Side-chain swaps in an antibody against yeast sulfiredoxin

Target, sulfiredoxin from Saccharomyces cerevisiae: MSLQSNSVKPTEIPLSEIRRPLAPVLDPQKIDAMVATMKGIPTASKTCSLEQAEAAASAGELPPVDVLGVRVKGQTLYYAFGGCHRLQAYDRRARETQNAAFPVRCRVLPATPRQIRMYLGSSLDIE

Starting antibody Fv: VH: EVQLVESGGGLVQPGGSLRLSCAASGFTFSKAYMNWVRQAPGKGLEWVGQINAKVDSYTTHYAESVKGRFTISRDDSKNSLYLQMNSLKTEDTAVYYCARLNTDNPDGIDYWGQGTTVTVSS VL: DIVMTQTPLSLSVTPGQPASISCKSSQSLLAESGISWLNWVLQKPGQSPQRLIYEASNRASGVPDRFSGSGSGTDFTLKISRVEAEDVGVYYCMQTFKYRTFGQGTKLEIK

The two are predicted to dock like this:
């Protein structure tokens, strides 16, 4: 079973509403570069030239984070399934701007509780 | 050397309007998030609202008590922050502080102005 | 909106003695990152407010080490290990989880 995120237009979800059941594997330099991009500061990295960094920084945006949205009791719950470096960059920006609800650019894909457990862990308590 | 200087306070009748200004110097104004905080006589601090930086498309956020009546704006070329206050109520009587949130560290609001006094009275 | 409730609202302390101020939020300020989004601010008499503590427990630059913050989720405490005369003023907790909301303030006086 696969999800098609490319057809979904990005929206903004507060960082504080995004649940992260999977443990990340992190590269600190990648996080630093993403934070610089969000602040409009171009920073070259191992995988990104300064020219590429300058283009991304002028836009001030990271690629959208894919999240699964599940309806429970009239509310939508949001679960990240990827984007761990981007979410860490958003965490740092949230701290620097003192806003736990820092807006995260996301693609929200509708999901059922069964799909959430399939992708993110069969023992998740979805409430 | 960071300085924030508020101006434009005064006496106004209920239902009236007033525009406050805050002149900033000593830092890169265009990168800071700017806040208004007020303090009614003998009362505590109340956050009024925030305007974000150009990289955030200058988004604004307001306390519920002022939504729809107050508008925050900025002019980065003049290093100036503004608060347009409409439909003023006696409850809006306060000292209004301009405050900087420096977005380069997590320390929070690090500089406050001396405030300008708004009195809403018949 | 998130409501912040401080206790006590007034506190009179003998110099050299400890002081403790409680702050409770109407909802959790704990993020998935483990950060609690709670600041402490001091307004000394006749002065503009100044920062003390961010993220519940981190002292801002220039704040003496006799100030400490603790707590997580909904319950937070500011402690002053030995109160000095310069510590008089009004202490506010402020949530930064969703924009900002101040507590009512706690006035600290020397007796």
């Amino acid at each position: 079973m696969s999800l098609q995120s490319n057809s979904v237009k990005p929206t903004e979800i507060p960082l504080s509403e995004i649940r992260r059941p999977l443990a990340p594997v992190l590269d600190p330099q990648k996080i630093d570069a993403m934070v610089a991009t969000m602040k409009g500061i171009p920073t070259a990295s191992k995988t990104c030239s300064l020219e590429q960094a300058e283009a991304a920084a002028s836009a001030g945006e990271l690629p959208p984070v894919d999240v699964l949205g599940v309806r429970v009791k009239g509310q939508t719950l949001y679960y990240a399934f990827g984007g761990c470096h981007r979410l860490q960059a958003y965490d740092r920006r949230a701290r620097e701007t003192q806003n736990a609800a820092f807006p995260v650019r996301c693609r929200v894909l509708p999901a059922t509780p069964r799909q959430i457990r399939m992708y993110l862990g069969s023992s998740l308590d979805i409430e | 050397e960071v300085q924030l200087v508020e101006s434009g306070g005064g006496l106004v009748q209920p239902g009236g309007s007033l525009r406050l200004s805050c002149a900033a110097s000593g830092f890169t104004f265009s990168k800071a998030y700017m806040n208004w905080v007020r303090q009614a006589p003998g009362k505590g601090l109340e956050w009024v609202g925030q305007i974000n930086a150009k990289v955030d498309s200058y988004t604004t956020h307001y306390a519920e008590s002022v939504k729809g009546r107050f508008t925050i704006s900025r002019d980065d070329s003049k290093n100036s922050l503004y608060l347009q206050m409409n439909s003023l109520k006696t409850e809006d009587t306060a000292v209004y502080y301009c405050a900087r949130l420096n977005t380069d560290n997590p320390d929070g609001i690090d500089y406050w102005g001396q405030g300008t006094t708004v009195t809403v009275s018949s | 909106d998130i409501v912040m409730t401080q206790t006590p609202l007034s506190l009179s302390v003998t110099p050299g003695q400890p002081a403790s101020i409680s702050c409770k939020s109407s909802q959790s300020l704990l993020a998935e990152s483990g950060i609690s989004w709670l600041n402490w601010v001091l307004q000394k008499p006749g002065q503009s407010p100044q920062r003390l503590i961010y993220e519940a427990s981190n002292r801002a630059s220039g704040v003496p080490d006799r100030f400490s913050g603790s707590g997580s989720g909904t319950d937070f405490t500011l402690k002053i290990s030995r109160v000095e005369a310069e510590d008089v003023g009004v202490y506010y907790c402020m949530q930064t989880f969703k924009y900002r909301t101040f507590g009512q303030g706690t006035k600290l006086e020397i007796k």

The site centred on target residues R93 to A100, a helix end and the following loop, with K39 and S16 alongside. Antibody residues are labelled heavy or light and numbered sequentially along each chain; unlabelled residues are the target's. All structures and binding effects here came from prediction, not experiment. Each mutant was made from the parent, the best design so far.

1. The first mutant combined heavy T103E, light A31T and light W37Y. Heavy T103 had touched R93 and T97, light A31 nothing steadily, and light W37 had lain against A94, R95, Q98 and A100. With these swaps, affinity was predicted to stay put, and the parent was kept. The glutamate formed a salt bridge with R93, the threonine grazed A100 and the tyrosine lost Q98, so gains and losses may have cancelled.

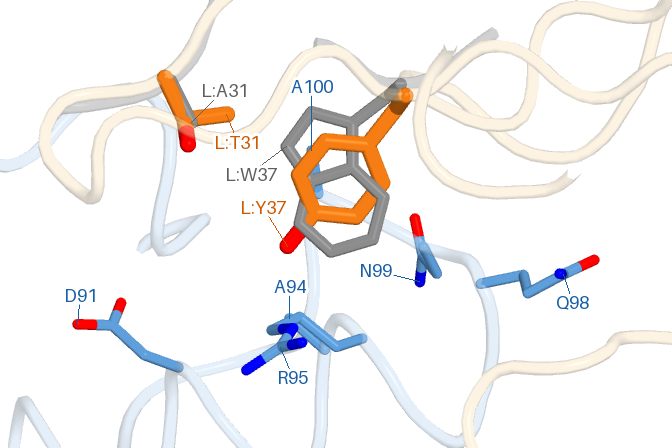
Light W37Y and A31T near A94, R95 and A100, with old side chains gray, new ones orange and target residues blue. In every panel, a dashed line is a polar contact in that particular model; a bond that most other predictions lack is treated as absent in the text.

2. Heavy T103E and light W37Y replaced the same threonine and tryptophan. Against the parent, they lowered predicted affinity. The glutamate now took over heavy D104's salt bridge to K39 and sat near the like-charged E96. Only light A31T separated this mutant from the first, suggesting that it had helped there.

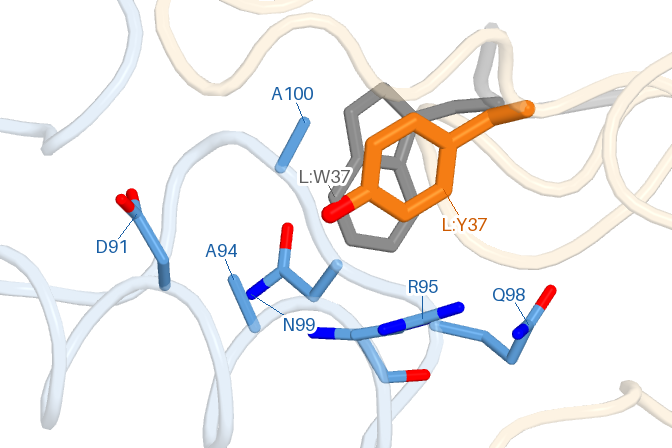
Light W37Y near A94, R95 and A100.

3. Light A31T was combined with heavy L101F and light R100T. The leucine had rested on T97 and Q98, and the arginine had hydrogen-bonded to their backbone. The model expected binding to rise, and this mutant became the parent. In a shifted pose, heavy F101 covered R95, E96 and Q98, while light T100 and heavy N35 hydrogen-bonded to Q98. Polar partners plausibly suited that glutamine's amide, though no swap was isolated.

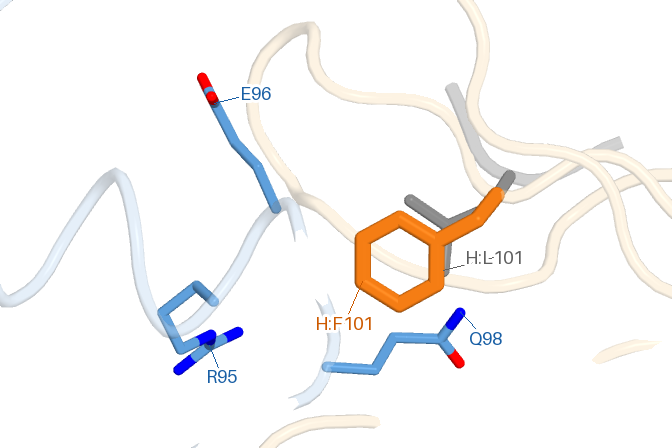
Heavy L101F near R95, E96 and Q98.

4. Heavy F101L and light T100R reversed two swaps around Q98, while light T96S replaced a threonine that grazed Q98 and N99. Under these changes, modelled affinity stayed about level, and the parent remained. The pose moved again, restoring T97 contacts, and light S96 bonded to A100 backbone to backbone. Both arrangements therefore seemed workable.

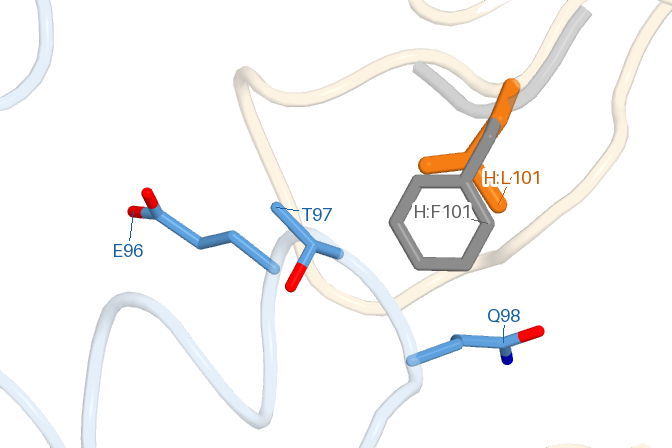
Heavy F101L near E96, T97 and Q98.

5. Heavy Q50L, heavy D107R and light F97T changed, respectively, a hydrogen-bond partner of T97 and Q98, a loose neighbour of R95 and E96, and a ring on A100. Relative to the parent, predicted affinity fell sharply. No reliable pose emerged, but leucine's inability to make side-chain hydrogen bonds may have contributed.

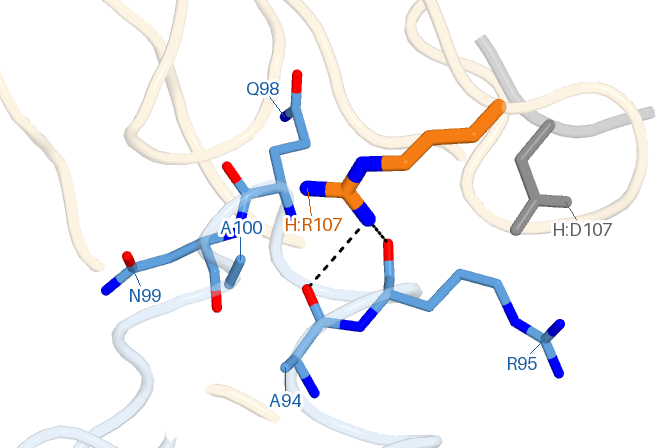
Heavy D107R, with R95, Q98 and A100 drawn.

6. Heavy D107E lengthened the aspartate near R95, and light E32D shortened a glutamate lying on R19 and R20. The model expected binding to fall. Light D32 kept only R20, and both the light E55 salt bridge to R95 and the heavy Q50 bond to Q98 disappeared. Preserving charge apparently did not preserve fit.

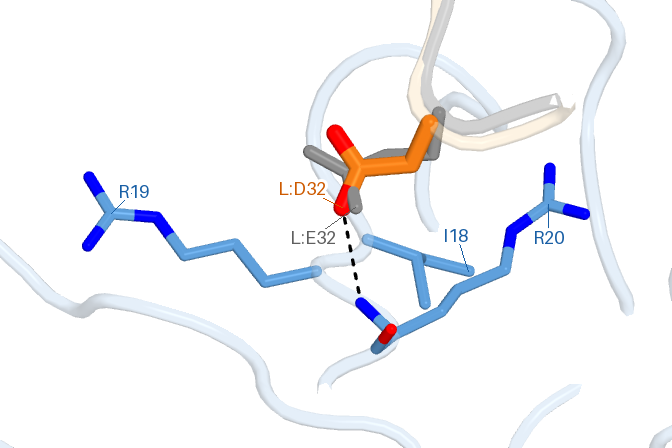
Light E32D near R19 and R20.

7. Heavy D56Q and heavy D107Q neutralised two aspartates, one paired with R93 and one brushing R95 and E96. With both swaps, affinity was predicted to drop steeply. The model could not place the antibody reliably; lost attraction to the target's arginines was a plausible cause.

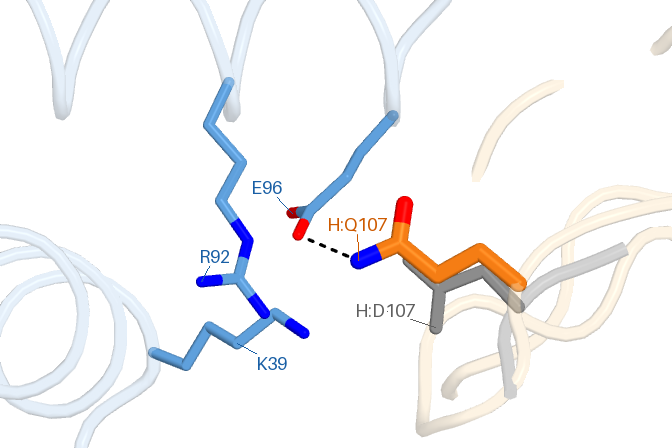
Heavy D107Q, with K39, R92 and E96 drawn.

8. Light E32K reversed the charge beside R19 and R20, and light W37Y shrank a ring touching A94, R95, N99 and A100. Compared with the parent, the pair raised predicted affinity and was carried forward. The tyrosine kept only A100, but the lysine lay along S16, E17 and R19 and bonded to S16 backbone to backbone. Light T31 reached S16 and light S33 reached R20, so better seating of the loop may have outweighed repulsion from R19.

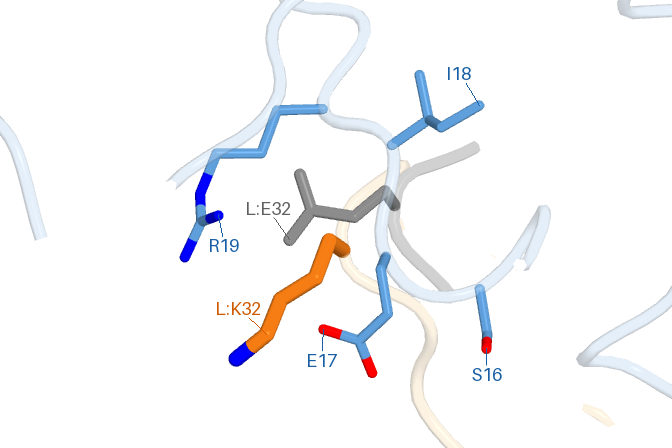
Light E32K near S16, E17 and R19.

9. Heavy Y33H, heavy V55E and heavy N105E replaced a tyrosine engaging R93, E96 and T97, a valine on K39 and an asparagine skimming R95. The model expected binding to fall far. Without a trustworthy pose, the cause stayed unclear.

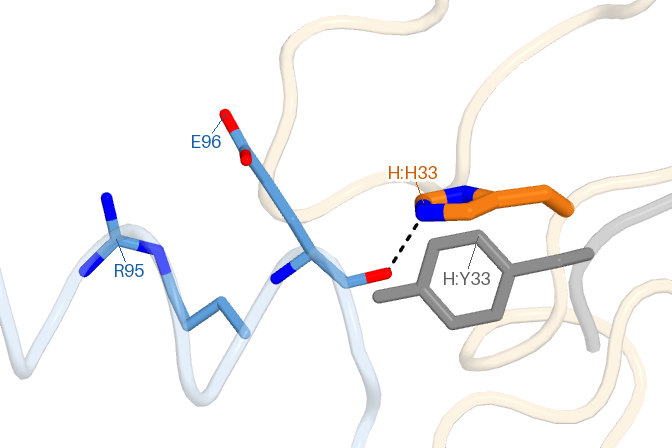
Heavy Y33H, with R95 and E96 drawn.

10. Heavy K31W changed a residue without steady contacts, heavy Q50T a partner of T97 and Q98, and light Y37M the ring on A100. With this trio, a large decrease in affinity was predicted. No dependable pose explained it, though threonine may have been too short to replace the glutamine.

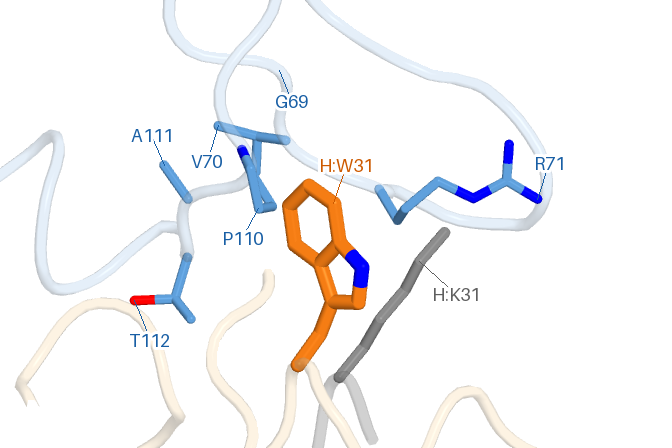
Heavy K31W, with V70, R71 and P110 drawn.

11. Heavy F101L and light T100Q altered two partners of Q98, and light I35D a residue faintly touching R20 and D91. Set against the parent, they greatly lowered computed affinity. The pose shifted, light Q100 lacked the hydrogen bond to Q98, light D35 touched nothing steadily, and light T31 and light K32 left S16. Loosening two patches at once probably mattered.

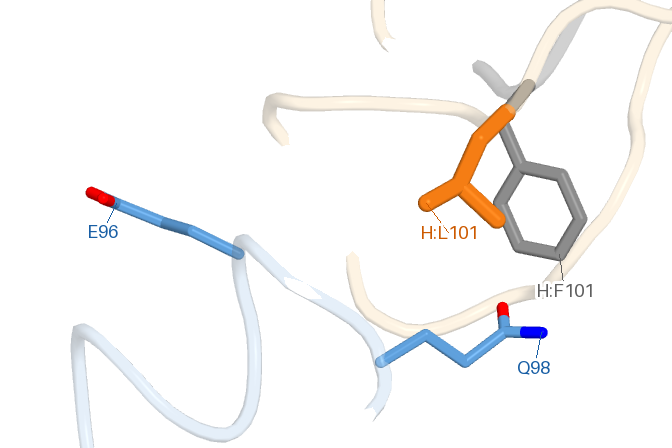
Heavy F101L near E96 and Q98.

12. Heavy F101L, light K32E and light Y37W restored starting residues at positions touching Q98, the S16 patch and A100. The model expected weaker binding. The tryptophan regained broad contact, but the light-chain loop withdrew from S16 and heavy V55 left K39. Extra ring surface apparently did not compensate.

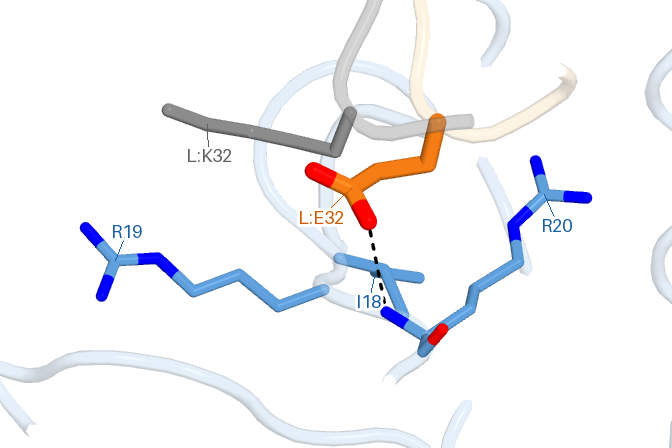
Light K32E near R19 and R20.

13. Heavy T103E replaced a threonine grazing E96, and light K32E the lysine on S16, E17 and R19. With these swaps, predicted affinity decreased sharply. Heavy E103 found no steady partner, light E32 moved to R19 and R20, and light Y37 lost A100. Leaving S16 was again a likely cost.

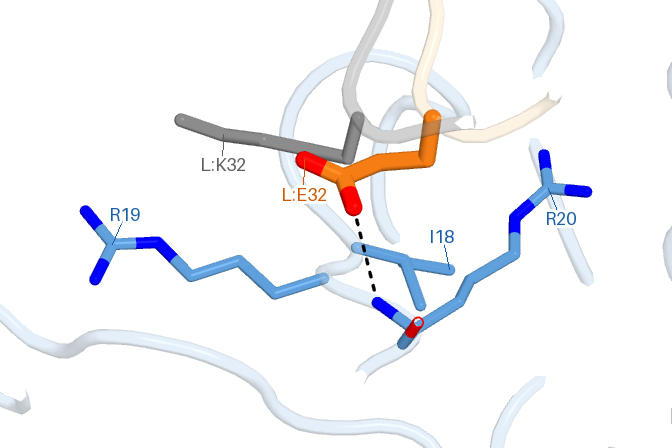
Light K32E near I18, R19 and R20.

14. Heavy N35Y, heavy V55E and light K32R changed a hydrogen-bond partner of Q98, the valine on K39 and the lysine on S16. Against the parent, they probably lowered predicted affinity. The arginine kept the lysine's contacts and added a salt bridge to E17, while the glutamate touched K39 and I41. The tyrosine only leaned on Q98, so its missing hydrogen bond was one possible cost.

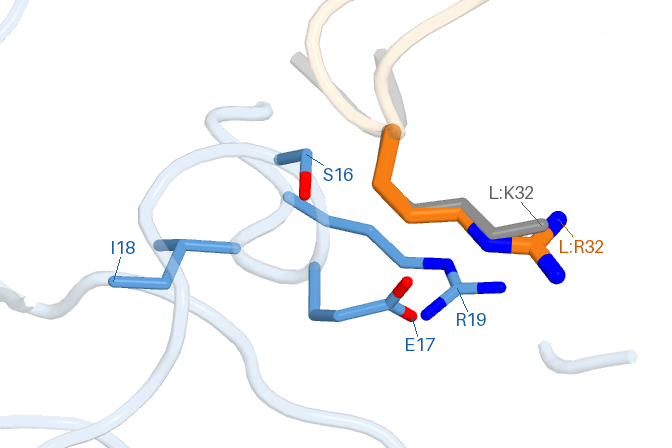
Light K32R near S16, E17 and R19.

15. Heavy V55M, light K32D and light S33D altered contacts with K39 and the stretch from S16 to R20. The model expected binding to fall steeply. The antibody docked differently, with heavy M55 on K73 and light D32 on P110 to T112. Adjacent aspartates may have suited the original site poorly.

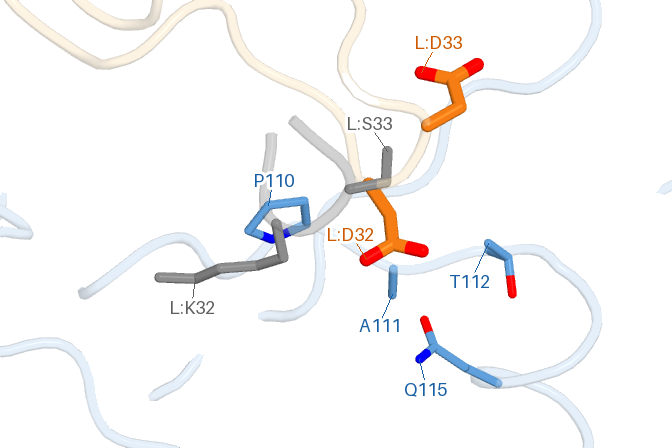
Light K32D and S33D, with P110, A111 and T112 drawn.

16. Heavy A32S and heavy G108P changed two residues with no steady target contact. With this pair, affinity was predicted to increase, and the mutant became the parent. Neither new residue engaged the target, but heavy Q50 regained its hydrogen bond to Q98. Proline may have stiffened its loop, although contacts could neither establish that nor separate the swaps.

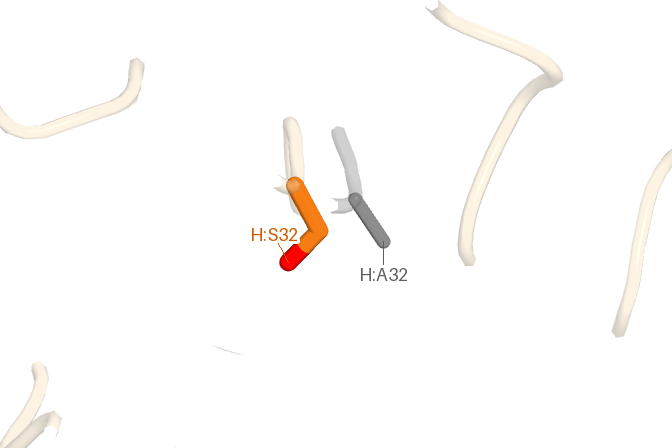
Heavy A32S, with no target residue close enough to draw.

17. Light S33D replaced a serine against R20, and light Y99N a tyrosine that rested on N99 and shared a backbone bond with Q98. Relative to the parent, modelled affinity dropped greatly. No credible pose was available to show why, though this was the second steep fall involving light S33D.

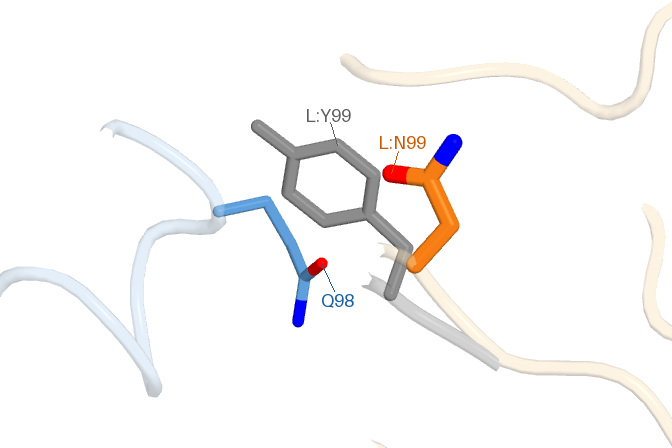
Light Y99N, with Q98 drawn.

18. Heavy Y33R and light F97H replaced one ring touching R93, E96 and T97 and another touching S16 and A100. The model expected binding to fall. The arginine bonded to the E96 backbone instead of R93, and the histidine kept only A100. Heavy Q50 and light T100 also lost their bonds to Q98, which likely contributed.

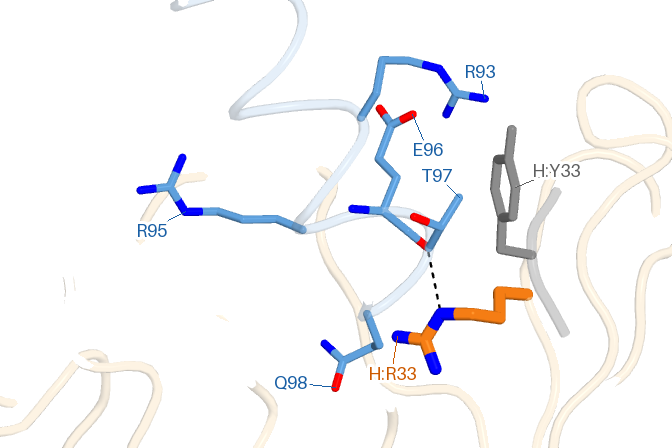
Heavy Y33R near R93, E96 and T97.

The best design was mutant 16, predicted to bind far better than the start. It carried heavy A32S, L101F and G108P, and light A31T, E32K, W37Y and R100T.

Final sequence: VH: EVQLVESGGGLVQPGGSLRLSCAASGFTFSKSYMNWVRQAPGKGLEWVGQINAKVDSYTTHYAESVKGRFTISRDDSKNSLYLQMNSLKTEDTAVYYCARFNTDNPDPIDYWGQGTTVTVSS VL: DIVMTQTPLSLSVTPGQPASISCKSSQSLLTKSGISYLNWVLQKPGQSPQRLIYEASNRASGVPDRFSGSGSGTDFTLKISRVEAEDVGVYYCMQTFKYTTFGQGTKLEIK

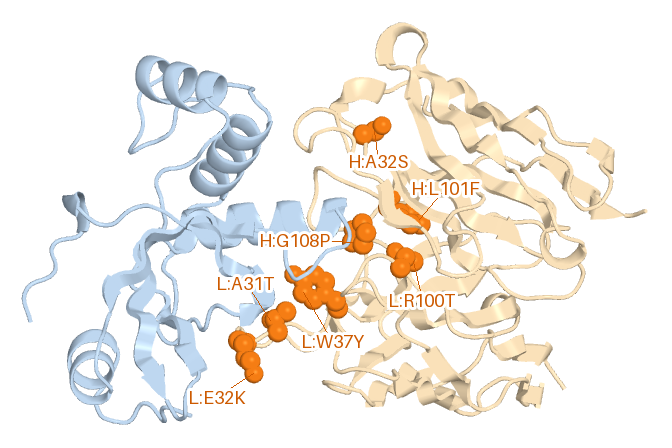
The final complex, with the target pale blue, the antibody pale orange and side chains changed from the start as orange spheres.

The predictions favored surrounding Q98 with hydrogen-bond partners, here heavy N35, heavy Q50 and light T100. They favored acids facing the helix arginines, heavy D56 at R93 and light E55 at R95. Aromatic rings covered E96 to A100 through heavy Y33, light Y37, light F97 and light Y99, while heavy V55 rested on K39. At the S16 patch, the preferred loop had threonine at light 31, lysine at light 32 and serine at light 33. Away from direct contact, heavy S32 with heavy P108 was also favored.

The predictions disfavored returning an acid to light 32, adding one at light 33, neutralising heavy D56 and heavy D107 together, and replacing heavy Y33 or heavy Q50. Because swaps came in groups, these preferences were firmer for combinations than for single residues.